# Shaping a minibinder for cytochrome b-c1 complex subunit 6

The target is mitochondrial cytochrome b-c1 complex subunit 6 from Saccharomycetales yeasts. Its site is mostly helical, with aromatic and aliphatic side chains bordered by acidic and polar ones.

Target sequence: MREECEKSESCHGYVHHFQECVERVQKEQEEEDYAHKAYKEDCVEEFFHLQHCINDCVAPKLFYKLK

Starting binder, 87 residues: HLSEAEIRRIKRKIRRILRKAVEVAQSENPDELEEEVRSELENVIRELIDKGEPYLAIAVIKFVAILVPDPKVIRIVQDVYDEFFGN

A model of the two together, with the target as the first chain:
Amino acid sequence: MREECEKSESCHGYVHHFQECVERVQKEQEEEDYAHKAYKEDCVEEFFHLQHCINDCVAPKLFYKLK
Amino acid sequence: HLSEAEIRRIKRKIRRILRKAVEVAQSENPDELEEEVRSELENVIRELIDKGEPYLAIAVIKFVAILVPDPKVIRIVQDVYDEFFGN
Repeated sequence: MREECEKSESCHGYVHHFQECVERVQKEQEEEDYAHKAYKEDCVEEFFHLQHCINDCVAPKLFYKLK
Repeated sequence: HLSEAEIRRIKRKIRRILRKAVEVAQSENPDELEEEVRSELENVIRELIDKGEPYLAIAVIKFVAILVPDPKVIRIVQDVYDEFFGN
């Protein structure tokens, strides 16, 4: 159910933004001076935006199944 | 169910865990850092479960491994997952 919502049209954009953030952060982590950077992107906001979308997708499907 | 204030606090804890996980990945002698990451992750996961958010807890565990895919961090993530959702 939640995996189905991750692949849904409504959440596809949030998945994409999260994945792009992860790629940026992983590349940044490989930089020699990473430990000393003042600003380290961490994707926490993108993660929670995605989880919110998934929850919105799952809630109607769960209520329908409960009959 | 998490309030906005609880969500902000959980985000801060996750950020701290992620920063320490990167330190584990980059450390030659990470044992103390590994225990710090494990303990802080366990505490966040326990809190989320206690507050009725077990699926968010699972997602957080996966998020740490996705963002910091180092073998030492993945081992911590697997251990914590097994502790709360395994056997």

All structures and binding effects here are predictions, and experiments might show otherwise. Each round edits the binder's current lead, initially the starting design, which meets the target through helices 1 and 3.

## The aromatic center

Round 1 combines I14R in helix 1, where isoleucine touches target F48, with F63Y in helix 3, where phenylalanine sits among target F18, C43, V44 and F47. The pair is predicted to be severely damaging. No reliable bound arrangement emerges, perhaps because both edits bring polar groups onto a nonpolar surface.

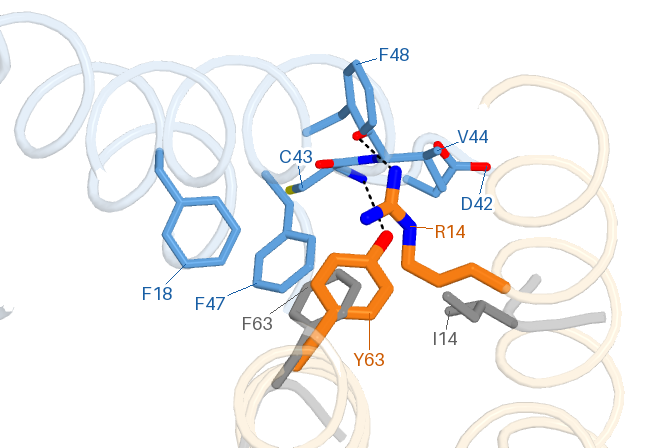
F63Y and I14R near target F18, V44, F47 and F48, with old side chains gray, new ones orange and target residues blue. Dashes in these pictures mark polar contacts in a single prediction; the description keeps to bonds found in a majority of the models.

Round 2 makes R15M, Q26N, L56I and F63Y. Binder R15 forms salt bridges with target D42 and E45, binder Q26 grazes target Q29 and Y34, and L56 lies against target F47, F48 and Q51. The edits are predicted to destabilize the complex greatly. The binder cannot be placed with confidence, so lost charge pairing and the added hydroxyl are only possible causes.

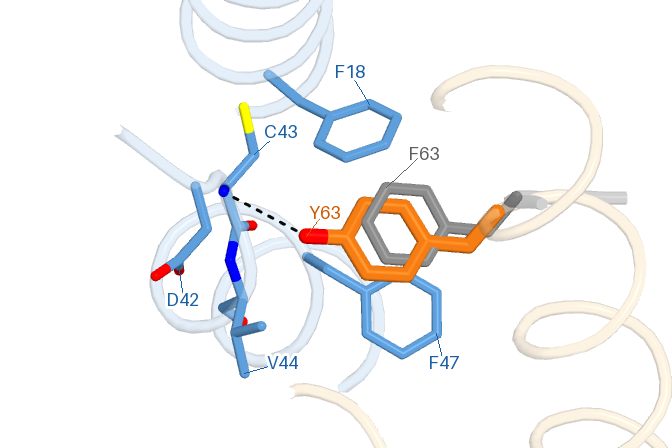
F63Y among target F18, C43, V44 and F47.

## The ends of helix 1 and the face of helix 3

Round 3 changes both ends of helix 1 with I7E and Q26R. The isoleucine rests on target F48, while the glutamine only brushes target Q29 and Y34. This pair is predicted to be advantageous and gives the new current lead. E7 keeps the contact with target F48 and adds a hydrogen bond to target H52. R26 hydrogen-bonds to the backbone of target Q29 and lies against target Y34. Long polar side chains can pack with their stems and bond with their tips, and either may account for the gain.

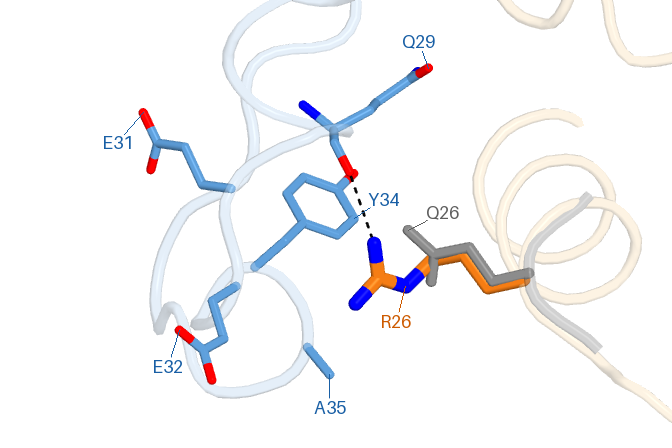
Q26R beside target Q29, E31, E32 and Y34.

Round 4 tries E42R and I49V, away from the interface in helix 2, with A59S and L67V in helix 3. A59 touches target F47, and L67 touches target V22, V25 and D42. The set is predicted to be tolerated, and the current lead stays. S59 adds a hydrogen bond to target Q51, while V67 trades leucine's packing for a backbone hydrogen bond to target Q29. Gains and losses may cancel.

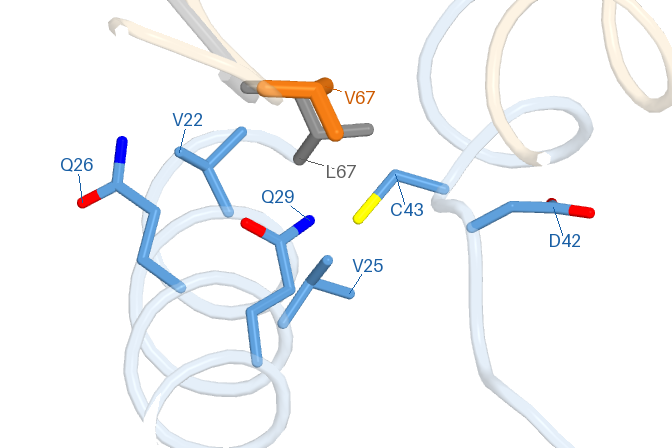
L67V near target V22, V25, Q29 and D42.

In round 5, R19H alters a residue that skims target K40, R26Q reverts the arginine beside target Q29 and Y34, and L56A shortens the leucine on target F47, F48 and Q51. Together they are predicted to be damaging. Binder Q26 retains the hydrogen bond but no longer rests on target Y34, and A56 makes no lasting contact. Reduced packing is a likely cause.

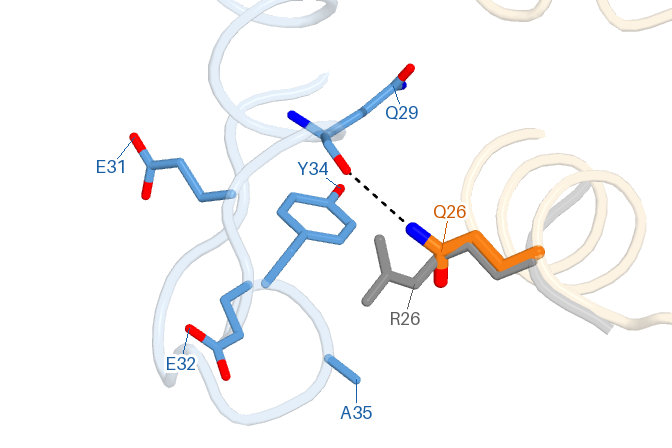
R26Q beside target Q29 and Y34.

## The acidic border and the binder's loops

Round 6 combines E7L, K11Y, F63W and L67D. E7 bonds to target H52, K11 pairs with target E45 while lying across target V44 and F48, and F63 and L67 cover largely nonpolar surface. A large destabilization is predicted. No dependable pose results, though tryptophan may crowd the pocket and aspartate may repel target D42.

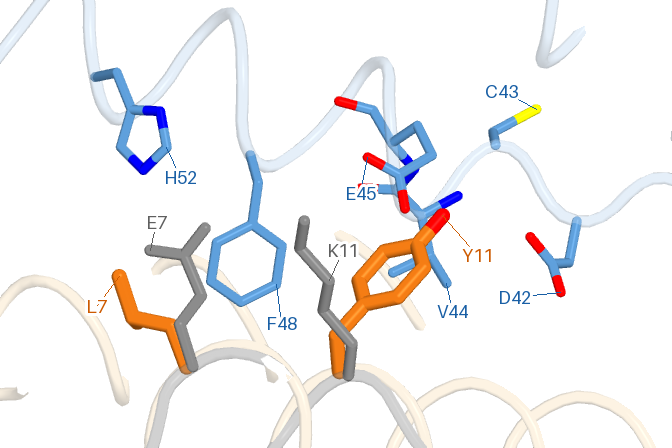
K11Y and E7L, laid onto the earlier design's pose, near target E45, F48 and H52.

Round 7 revisits the residues bonded to target H52 and E45 through E7K and K11I, adding Y55W where tyrosine touches target R2. The combination is predicted to destabilize the complex. All three new side chains still pack, but the hydrogen bond to target H52 disappears, and target E45 loses its salt bridges to binder positions 11 and 15. Nonpolar contact alone seems a poor substitute here.

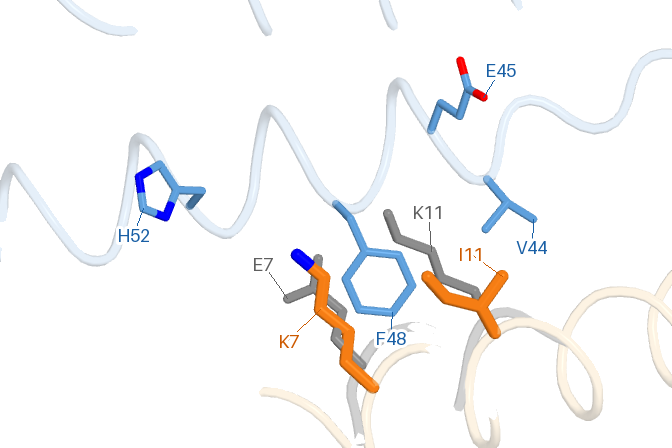
K11I and E7K facing target V44, E45, F48 and H52.

Round 8 makes H1P and N29D in binder loops that have no persistent target contact. The predicted effect is neutral, and neither is kept. Both new residues also stay clear of the target.

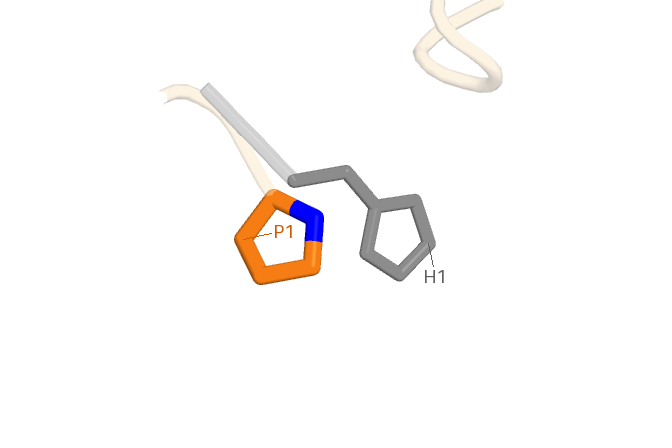
H1P, with no target residue close enough to draw.

## The flanks of the aromatic patch

Round 9 brings I10L, R19E, L56H and I66P. I10 and R19 lightly touch target F48 and K40, respectively. L56 covers target F47, F48 and Q51, and I66 meets target V22 while its backbone bonds to target Q26. The set is predicted to be highly damaging. Although L10 now packs against target F48, H56 keeps only target F47, and P66 leaves target V22. Proline may also distort helix 3, since it lacks the amide hydrogen that helices use for bonding.

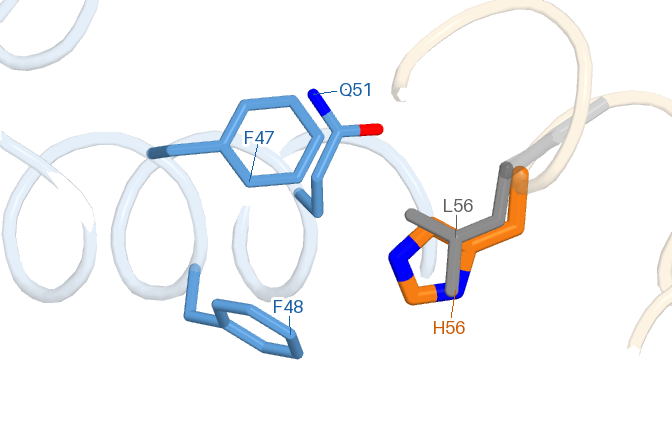
L56H beside target F47, F48 and Q51.

Round 10 trims the isoleucine on target F48 with I14V, alongside D31G and L48I at noncontacting positions in helix 2. These edits are predicted to be tolerated but are not carried forward. V14 only grazes target V44, suggesting that this position's contact with target F48 is dispensable.

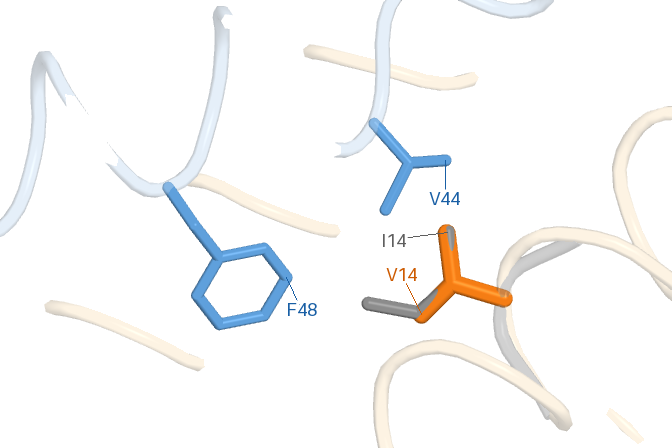
I14V near target V44 and F48.

Round 11 applies K11R to the partner of target E45, L18E to a residue brushing target D42 and V44, and I66A to the contact with target V22. The complex is predicted to be strongly destabilized. E18 puts a negative charge near target D42, neither R11 nor R15 pairs with target E45, and L67 loses packing. Repulsion and broken salt bridges plausibly contribute, although no edit is tested alone.

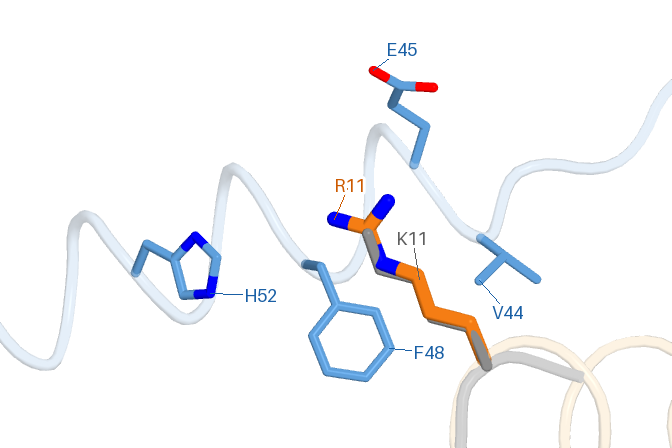
K11R near target V44, E45 and F48.

## The pocket facing helix 3

Round 12 makes V22A, F63L and I66Q. Binder V22 rests on target Q29 and Y34, F63 fills the central pocket, and I66 touches target V22. The predicted effect is damaging. L63 reaches target F18 and F47 but misses target C43 and V44, and Q66 shifts to target F18. A22 hardly reaches the target, and R26 loses its hydrogen bond, so the end of helix 1 may be less well anchored.

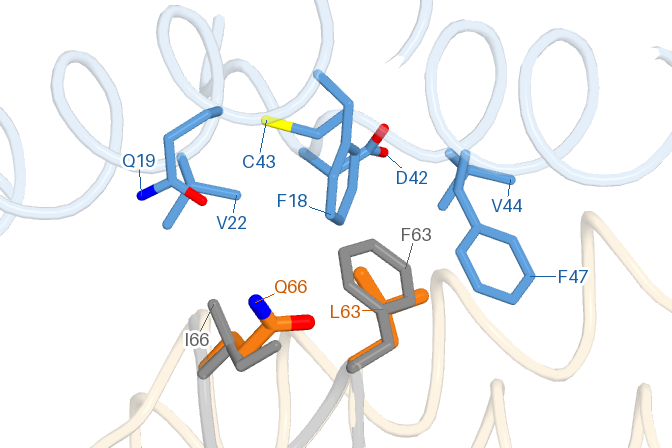
F63L and I66Q near target F18, V22, V44 and F47.

Round 13 repeats F63L in the pocket, with L67V at the contact with target V22, V25 and D42, and E40L away from the interface. This combination is predicted to be tolerated, leaving the current lead in place. L63 again touches target F18 and F47, the V67 backbone bonds to target Q29, and binder P69 settles against target Q26. Leucine can apparently serve at position 63, at least in this company.

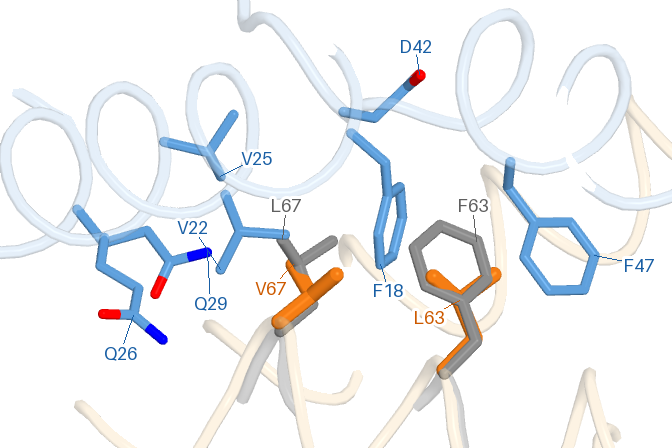
L67V and F63L near target F18, Q26, Q29 and F47.

Round 14 pairs R26E, at the arginine holding target Q29 and Y34, with F63Y in the pocket lined by target F18 and F47. Severe damage to binding is predicted. Y63 keeps the ring's contacts and even hydrogen-bonds to the backbone of target D42 and V44, but this may not repay the cost of burying a hydroxyl. E26 loses the bond to target Q29 and brings negative charge toward an acidic loop, so either edit could be responsible.

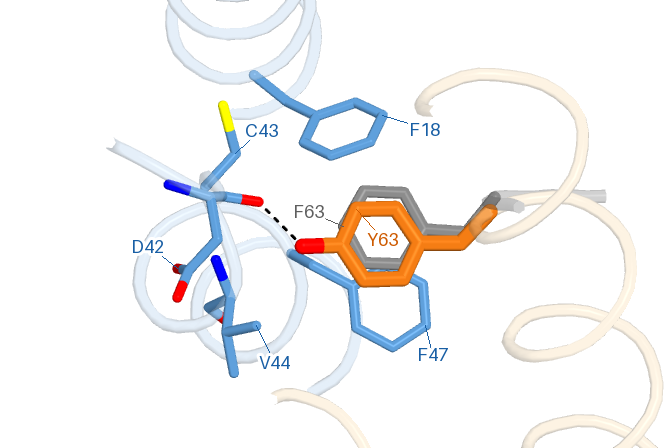
F63Y beside target F18, D42, V44 and F47.

Round 15 tries R26S, L56M and F63V, replacing residues that rest on target Y34, on target F47 and F48, and in the pocket, respectively. These edits are predicted to destabilize the complex. S26 merely brushes target A35, M56 loses target F47, and V63 falls short of target C43 and V44. Thinner packing across the site probably explains the decline.

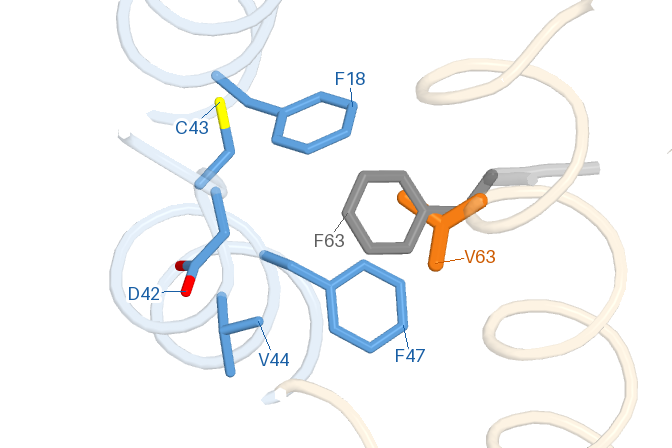
F63V among target F18, C43, V44 and F47.

In round 16, V22A, F63E and L67A replace nonpolar residues touching target Y34, the pocket, and target V22 and V25, respectively. The result is predicted to be very damaging. Both alanines make only glancing contact, while E63 lies against target F18 and F47, where a carboxylate probably pays heavily for shedding water.

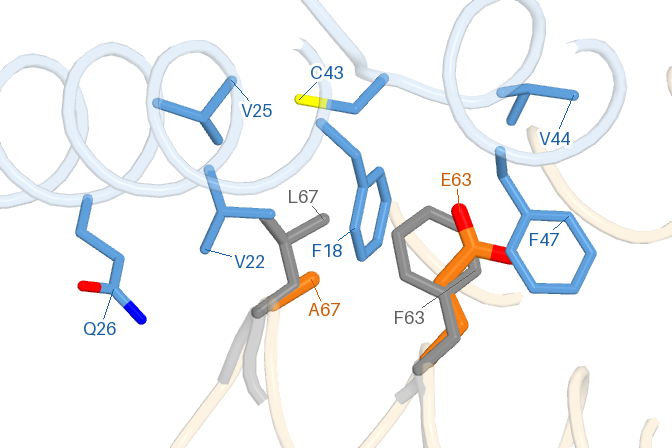
F63E and L67A near target F18, V22, V25 and F47.

## The end of helix 3 and the outer helix

Round 17 combines E42R, outside the interface, with I66Q and L67V, where both old residues touch target V22. The set is predicted to stabilize the complex and becomes the current lead. Q66 lies against target F18 and keeps the backbone bond to target Q26, the V67 backbone bonds to target Q29, and P69 meets target Q26. The helix end seems to seat better. Each edit has appeared earlier in a set that brought no gain, so the benefit may depend on the combination.

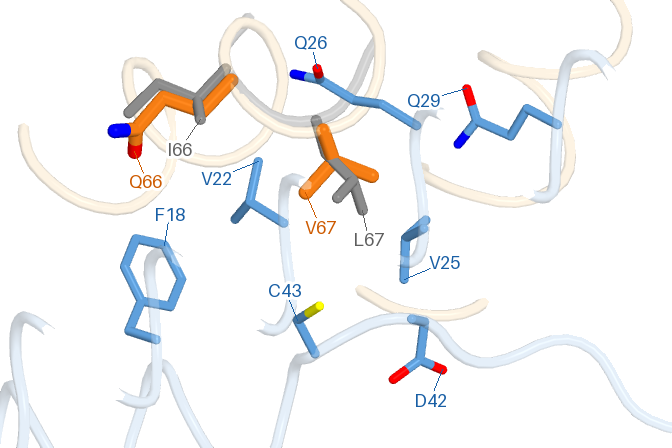
L67V and I66Q near target F18, V22, Q26 and Q29.

Round 18 introduces H1S at the binder's amino terminus and E35R, S39R and V44L in helix 2, all at positions without lasting target contact. The edits are predicted to be advantageous and are kept. The new residues also stay off the target, and L56 loses its contact with target Q51, so the contacts do not explain the gain.

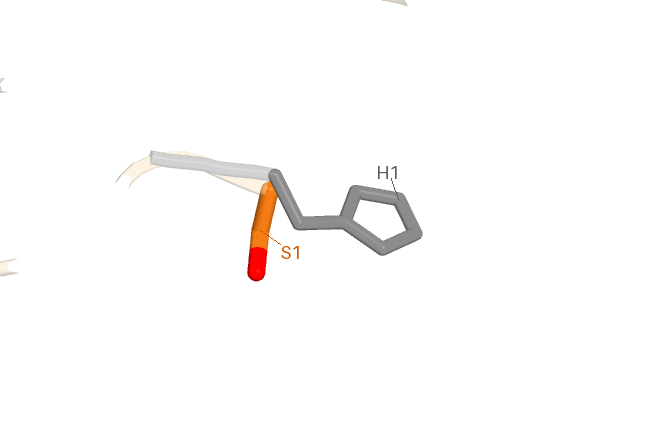
H1S, with no target residue near enough to be shown.

## The whole interface

The best design is that of round 18, which also carries the edits of rounds 3 and 17. It is predicted to form a far more favorable complex than the starting binder, with a confidently modelled interface.

Final binder: SLSEAEERRIKRKIRRILRKAVEVARSENPDELEREVRRELRNLIRELIDKGEPYLAIAVIKFVAQVVPDPKVIRIVQDVYDEFFGN

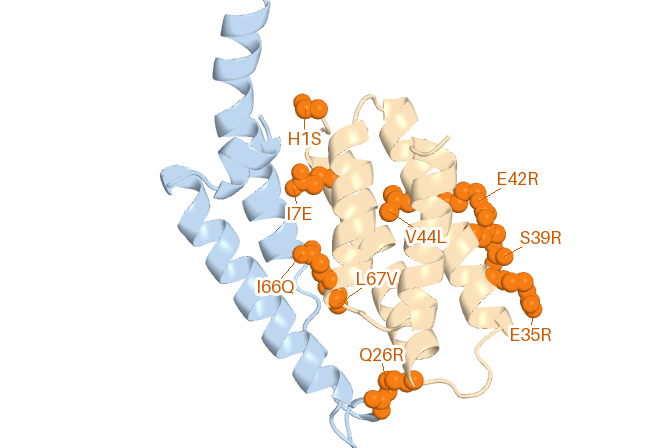
The final complex, with the target pale blue, the binder pale orange and side chains that differ from the start as orange spheres.

The predictions favor a nonpolar center, with binder F63 in the pocket formed by target F18, C43, V44 and F47, and L56, A59 and V60 covering the adjoining aromatic surface. Leucine at 63 and valine at 14 can be tolerated. At the border, they favor K11 and R15 facing the acidic patch of target D42 and E45, E7 reaching target H52, and binder V22 and R26 against target Q29 and Y34. At the end of helix 3, they favor Q66 with V67, bonding through the backbone to target Q26 and Q29.

The changes to avoid, all judged from combined edits, are tyrosine, tryptophan or glutamate at binder position 63, arginine at 14, acidic residues at 18, 26 or 67, proline at 66, alanine at 22 or 56, and anything that breaks the salt bridges to target E45.